# Shaping a minibinder for ribosomal protein L7AE

An arginine, able to offer charge, hydrogen bonds and a long stem for packing, stands out at this site on the large-subunit ribosomal protein L7AE from Bacillota. The site also holds leucines, a phenylalanine and lysines.

Target sequence: MSSYLNLLGLAIRANKVSLGEETIVHDIRTKQATLVLIANDASSNTKKKLTDKCKSYGIPYKIVDSREEISQAIGKKNRVAVAIKDEGFTKKFLQLIND

Starting minibinder, 86 residues: SNPNDSPATRRRKRRLRRFLLRNYSPDEIEELALRFFRGGIDEIVRILREEFGVKTKKELTEWLLDAFDVLEELLEEIERARRAAQ

Predicted starting complex, target first:
Amino acid sequence: MSSYLNLLGLAIRANKVSLGEETIVHDIRTKQATLVLIANDASSNTKKKLTDKCKSYGIPYKIVDSREEISQAIGKKNRVAVAIKDEGFTKKFLQLIND
Amino acid sequence: SNPNDSPATRRRKRRLRRFLLRNYSPDEIEELALRFFRGGIDEIVRILREEFGVKTKKELTEWLLDAFDVLEELLEEIERARRAAQ
């Protein structure tokens, strides 16, 4: 499992992650989200909606692994996106993903 | 270790690394690390609270990120040592 997926498991346990499209969009709009990770197999409509929102509110985003890999890392099913709500976690995610 | 770490971060990582190596076998550290990376953080949280005096949620977040790095490094060292012994 990639190091950023391990970090995602930690972020969930530390209560620094939002799940669900409505919640993620709310956290983008209120700038509570500090990074959005989007599955590479999310639908085109979902990718466009989330990336457009991120761009509008100045929130960084990354297209990452599949929904299966993200979902397994957080112990959930069929999750195509997550929002990170902590700057410390975000900095580490960006380091791990860009490596 | 990360060369961009603050002095405080480097001190926390060194203290945690030393504590783990003094109190746990390589097999136990491996089990701790693998469990931690799967989200089973309770034992690390207990250690941080009981042995390092971590009290606040903000402190805990900082320490957990440091623990992630320490456990990743230790797991790599342990796996490397086992391959070398084969």

That arginine, target Arg13, initially meets binder Gly39, Ile41 and Asp42, while the binder's helices 2 and 4 cover the rest of the site. All structures and effects described here come from computation, and none from experiment. Each variant is built on and compared with the baseline, the best design so far, and every swap is in the binder.

## 1. Positions 64 and 65

Problem: What follows from swapping Leu64 to Phe and Leu65 to Val in helix 4?

Solution: The variant ranks lower. In the baseline, Leu64 rests on target Leu10, and Leu65 on target Gly88 and Phe89. A larger ring beside a shorter, branched side chain may fit this surface poorly, but no reliable pose emerges to confirm it.

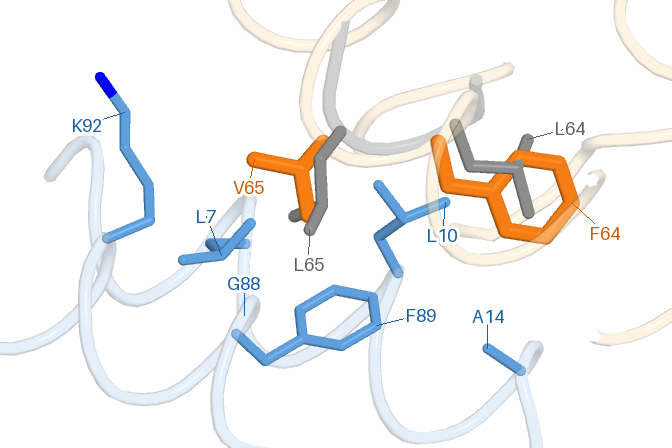
Leu64 to Phe and Leu65 to Val near target Leu10, Gly88 and Phe89, with old side chains gray, new ones orange and target residues blue. Throughout, dashed lines are the polar contacts of just the one model drawn; a bond that most other predictions lack is treated as absent in the text.

## 2. Positions 37 and 65

Problem: How does Phe37 to Glu in helix 2 fare with Leu65 to Tyr?

Solution: The pair is predicted to be harmful. Phe37 ordinarily lies against target Asn6, and Leu65 against target Gly88 and Phe89. Glutamate offers less packing surface and tyrosine needs more room, though the variant's placement is too uncertain to blame either.

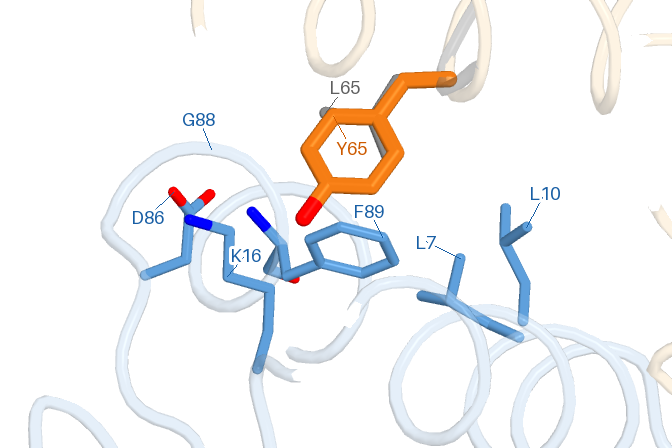
Leu65 to Tyr, laid onto the baseline pose near target Gly88 and Phe89.

## 3. Positions 37 and 65

Problem: What if Leu65 to Tyr comes with Phe37 to Leu instead?

Solution: This also ranks lower, without a dependable pose. Keeping a nonpolar side chain at the position facing target Asn6 does not rescue the design. Suspicion falls on the shared tyrosine, perhaps too bulky against target Gly88, although it is never tested alone.

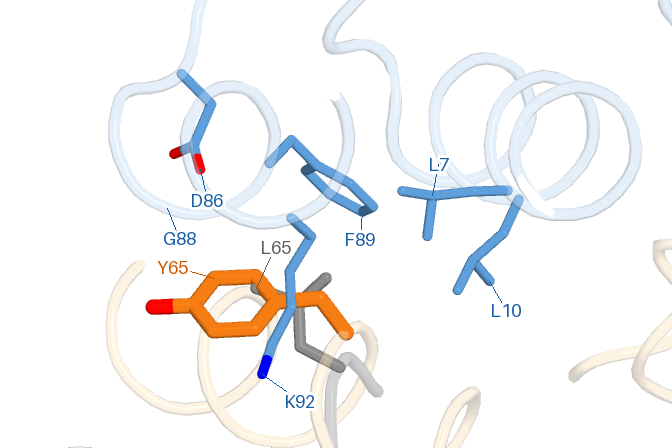
Leu65 to Tyr beside target Asp86, Gly88 and Phe89.

## 4. Positions 65 and 68

Problem: What do Leu65 to Arg and Phe68 to Leu do in helix 4?

Solution: They are predicted to be very damaging. The baseline's Phe68 ring nestles among target Asn6, Leu7, Leu10, Lys92 and Leu96. Shrinking it while bringing a charge toward target Phe89 plausibly spoils the nonpolar centre, though the new contacts are unresolved.

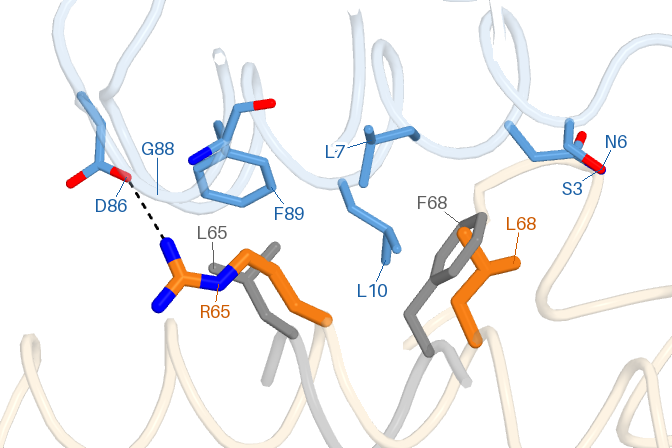
Leu65 to Arg and Phe68 to Leu near target Leu7, Leu10 and Phe89.

## 5. Positions 31 and 39

Problem: What comes of Glu31 to Arg in helix 2 and Gly39 to Ala in the following loop?

Solution: The variant ranks far higher and becomes the baseline. Position 31 has no lasting target contact before or after. Gly39's backbone hydrogen bond to target Arg13 gives way to a light touch from alanine, while the backbone of binder Phe37 takes up a bond to that arginine. Binder Leu64 loses contact with target Leu10. Alanine may steady the loop, but the contacts do not clearly explain so large a gain.

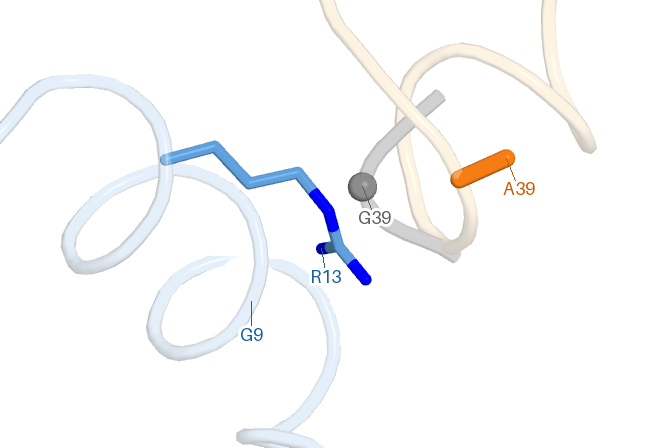
Gly39 to Ala beside target Gly9 and Arg13.

## 6. Positions 61 and 69

Problem: How does helix 4 take Thr61 to Arg with Asp69 to Gln?

Solution: The prediction is strongly harmful, and the binder cannot be placed with confidence. In the baseline, Thr61 touches target Phe89 and Asp69 forms a salt bridge with target Lys92. Removing an acid and adding a base probably suits this positively charged site poorly.

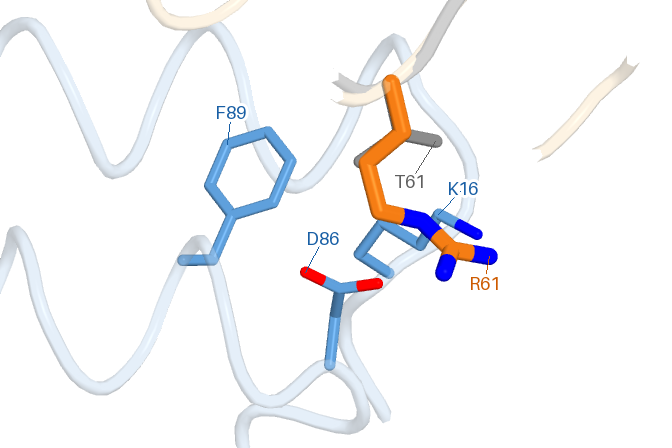
Thr61 to Arg, overlaid on the baseline pose near target Lys16, Asp86 and Phe89.

## 7. Positions 37 and 68

Problem: What happens with Phe37 to Thr and Phe68 to Ser?

Solution: The design ranks far lower. Thr37 gives up target Asn6 and Arg13. Of the old ring's partners, Ser68 keeps only target Lys92, now with a hydrogen bond. The binder shifts: its Phe36 meets target Asn6, its Ile41 meets target Gly9 and Leu10, and its Glu72 loses a hydrogen bond to target Ser3. The new contacts apparently cannot replace two aromatic rings.

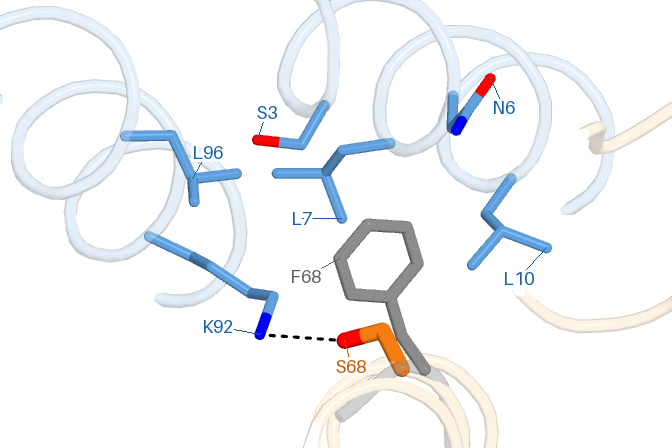
Phe68 to Ser among target Leu7, Leu10, Lys92 and Leu96.

## 8. Positions 40 and 69

Problem: Where does the loop swap Gly40 to Tyr rank when joined by Asp69 to Leu?

Solution: It ranks far lower, with no trustworthy pose. Gly40 only grazes target Arg13 in the baseline, whereas Asp69 pairs with target Lys92. Leucine cannot form that salt bridge, and tyrosine may also strain the loop.

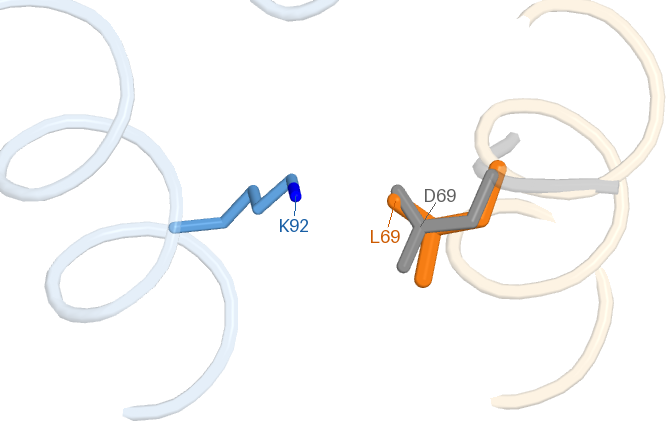
Asp69 to Leu beside target Lys92.

## 9. Positions 68 and 69

Problem: What is the effect of Phe68 to Glu with Asp69 to Ala?

Solution: These swaps are predicted to be severely damaging. They remove both the ring against target Leu7, Leu10 and Leu96 and the acid paired with target Lys92. The new arrangement is uncertain, but burying glutamate among leucines would likely be costly.

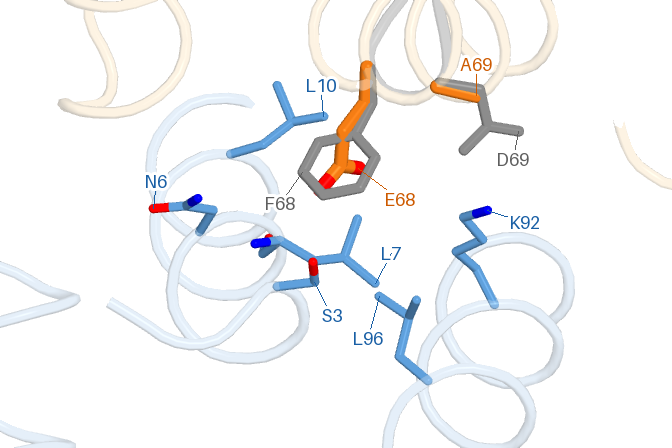
Phe68 to Glu and Asp69 to Ala, laid onto the baseline pose near target Leu7, Leu10 and Lys92.

## 10. Positions 36 and 68

Problem: How do Phe36 to Tyr in helix 2 and Phe68 to Leu compare with the baseline?

Solution: They rank much lower, and no convincing complex results. Tyrosine adds a hydroxyl to a ring that had rested on target Leu10, while leucine offers less surface to target Leu7, Leu10 and Leu96. Nonpolar character alone may be insufficient at position 68.

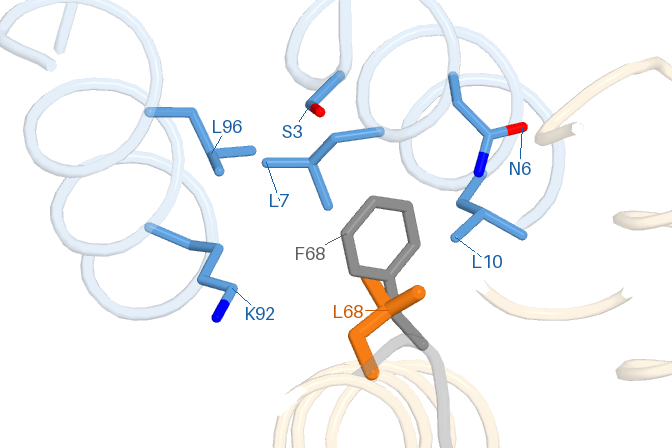
Phe68 to Leu near target Leu7, Leu10 and Leu96.

## 11. Positions 51 and 57

Problem: What about two charge reversals, Glu51 to Arg in helix 3 and Lys57 to Glu in helix 4?

Solution: The pair is predicted to be advantageous, and both are carried forward. Neither original residue holds a steady target contact, nor does Arg51. Glu57, however, forms a salt bridge with target Lys16, which is the likelier source of the gain.

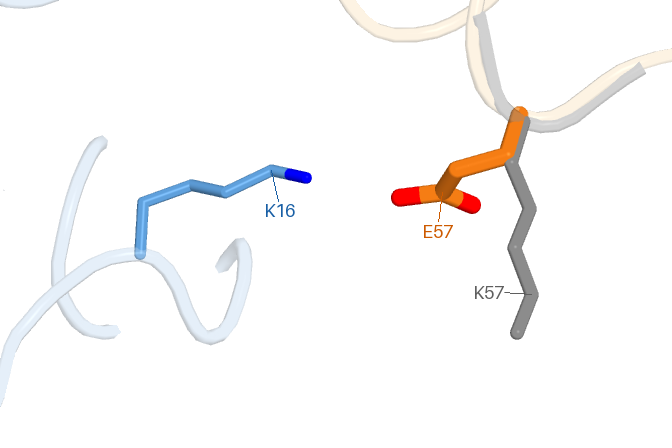
Lys57 to Glu beside target Lys16.

## 12. Positions 2 and 41

Problem: What results from Asn2 to Gln in the opening loop and Ile41 to Val in helix 3?

Solution: The variant ranks lower. Asn2 brushes target Gln95, and glutamine brushes target Lys92 as well. Val41 keeps isoleucine's contact with target Arg13 and adds target Leu10. These contacts do not explain the decline.

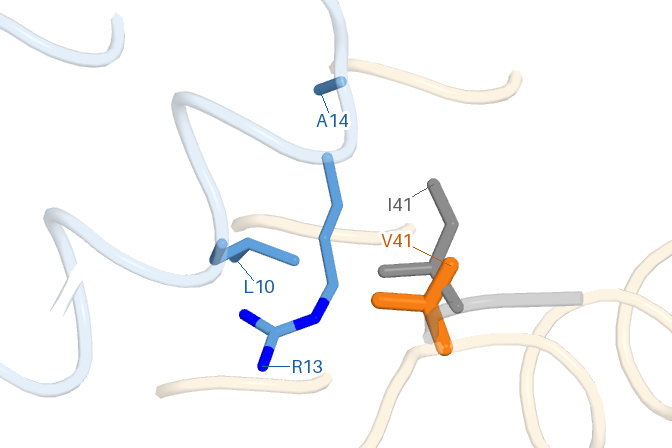
Ile41 to Val near target Leu10, Arg13 and Ala14.

## 13. Positions 61 and 65

Problem: How does the design respond to Thr61 to Gln and Leu65 to Ile?

Solution: The combination is predicted to be very harmful. Position 61 trades target Phe89 for Lys16, while Ile65 retains target Gly88 and Phe89 and adds Lys92. Elsewhere, binder Phe37 and Ile41 lose their packing against target Asn6 and Arg13, respectively. Shape changes on helix 4 seem to unsettle the rest of the interface.

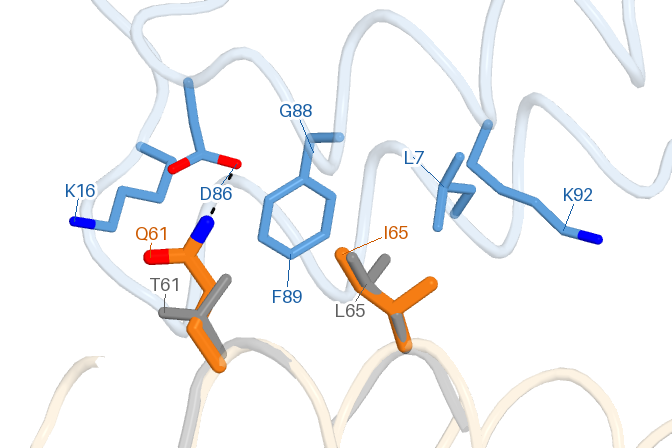
Thr61 to Gln and Leu65 to Ile near target Lys16, Gly88, Phe89 and Lys92.

## 14. Positions 41 and 57

Problem: What do Ile41 to His and Glu57 to Ser bring?

Solution: Together they rank lower. Histidine still lies against target Arg13 and also reaches target Leu10, but serine loses the salt bridge to target Lys16. This fits a useful role for Glu57, although histidine may carry its own cost.

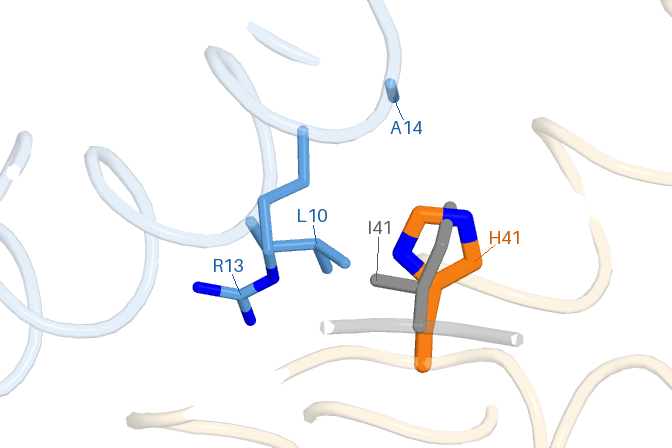
Ile41 to His beside target Leu10, Arg13 and Ala14.

## 15. Positions 65 and 72

Problem: What if helix 4 receives Leu65 to Gly and Glu72 to Leu?

Solution: The predicted damage is large, and the pose is unresolved. Glycine removes the side chain covering target Gly88 and Phe89 and may loosen the helix. Leucine cannot supply the hydrogen bonds that Glu72 makes to target Ser3 and Asn6 in this baseline.

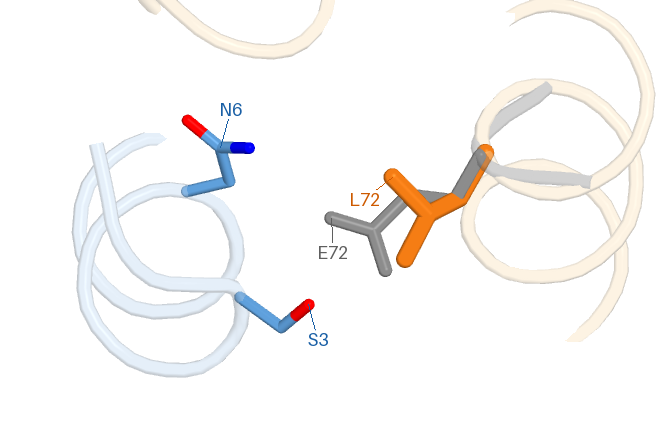
Glu72 to Leu, overlaid on the baseline pose near target Ser3 and Asn6.

## 16. Positions 39 and 68

Problem: How does Ala39 to Leu fare alongside Phe68 to Asn?

Solution: This variant ranks far lower and has no well-defined placement. Ala39 only skims target Arg13, so leucine's effect there is hard to judge. Small, polar asparagine is probably a poor substitute for a ring lodged among target Leu7, Leu10 and Leu96.

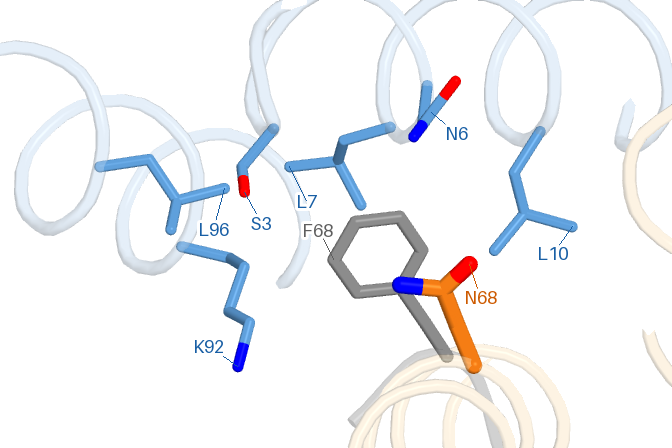
Phe68 to Asn near target Asn6, Leu7, Leu10 and Leu96.

## 17. Positions 41 and 69

Problem: What follows from Ile41 to Asp and Asp69 to Gln?

Solution: The swaps are predicted to be highly damaging. Although an acid might pair with target Arg13, Asp41 loses isoleucine's packing there and finds no steady partner. Gln69 touches target Lys92 without the salt bridge. Binder Leu64 regains target Leu10, evidently too little to compensate.

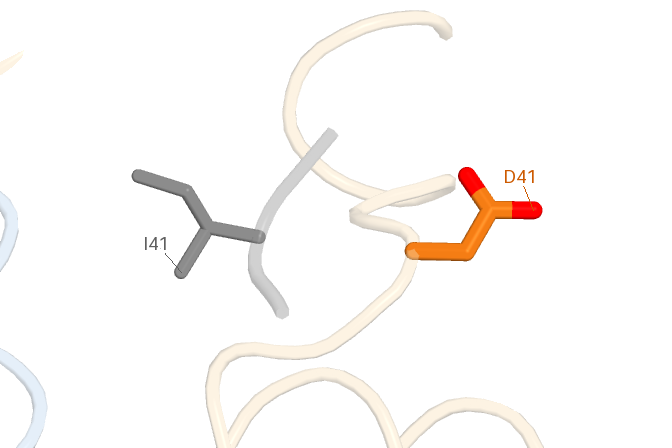
Ile41 to Asp, with the old binder laid onto the new pose and no target residue near enough to draw.

## 18. Positions 40 and 44

Problem: Where does Gly40 to Asp in the loop rank with Ile44 to Val in helix 3?

Solution: The variant ranks higher and becomes the baseline. Position 40 still only grazes target Arg13, and position 44 has no steady target contact either way. The gains lie with their neighbours: Ala39 meets target Gly9, Ile41 meets target Leu10, and Asp42 recovers the salt bridge to target Arg13 seen at the start. The benefit therefore looks indirect, perhaps a reseating of the loop.

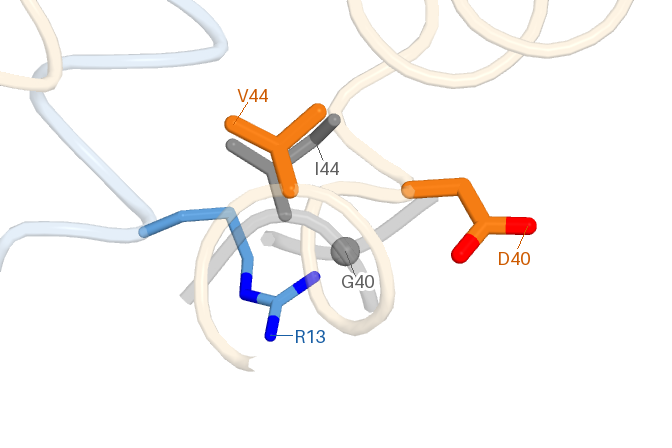
Gly40 to Asp and Ile44 to Val, shown with target Arg13.

## What the target wants

The best design overall is variant 18, which ranks far higher than the start. It carries Glu31 to Arg, Gly39 to Ala, Gly40 to Asp, Ile44 to Val, Glu51 to Arg and Lys57 to Glu.

Final sequence: SNPNDSPATRRRKRRLRRFLLRNYSPDEIERLALRFFRADIDEVVRILRERFGVKTEKELTEWLLDAFDVLEELLEEIERARRAAQ

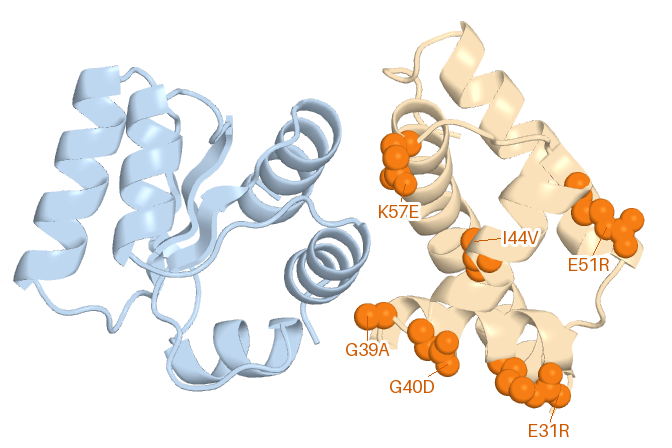
The final complex, with the target pale blue, the binder pale orange and side chains that differ from the start as orange spheres.

Because the swaps come in pairs, preferences at single positions are inferences. The predictions favor keeping a closely fitted nonpolar centre: binder Phe68 against target Leu7 and Leu10, Leu65 over target Gly88 and Phe89, and compact Thr61 beside that same target ring. Binder Phe36 and Leu64 also cover target Leu10, and Phe37 covers target Asn6.

Around this centre, they favor acids on the binder: Asp42 for target Arg13, Glu57 for target Lys16, Asp69 for target Lys92, and Glu72 for a hydrogen bond to target Ser3. In the final model, target Arg13 also receives packing from binder Ile41 and a backbone hydrogen bond from the small Ala39.

The predictions argue against shrinking Phe68 or making it polar, reshaping Leu65, putting a charge at position 41, or removing the acids that face the target's lysines. They favor preserving the central packing while adjusting the nearby loop and matching charges at the rim.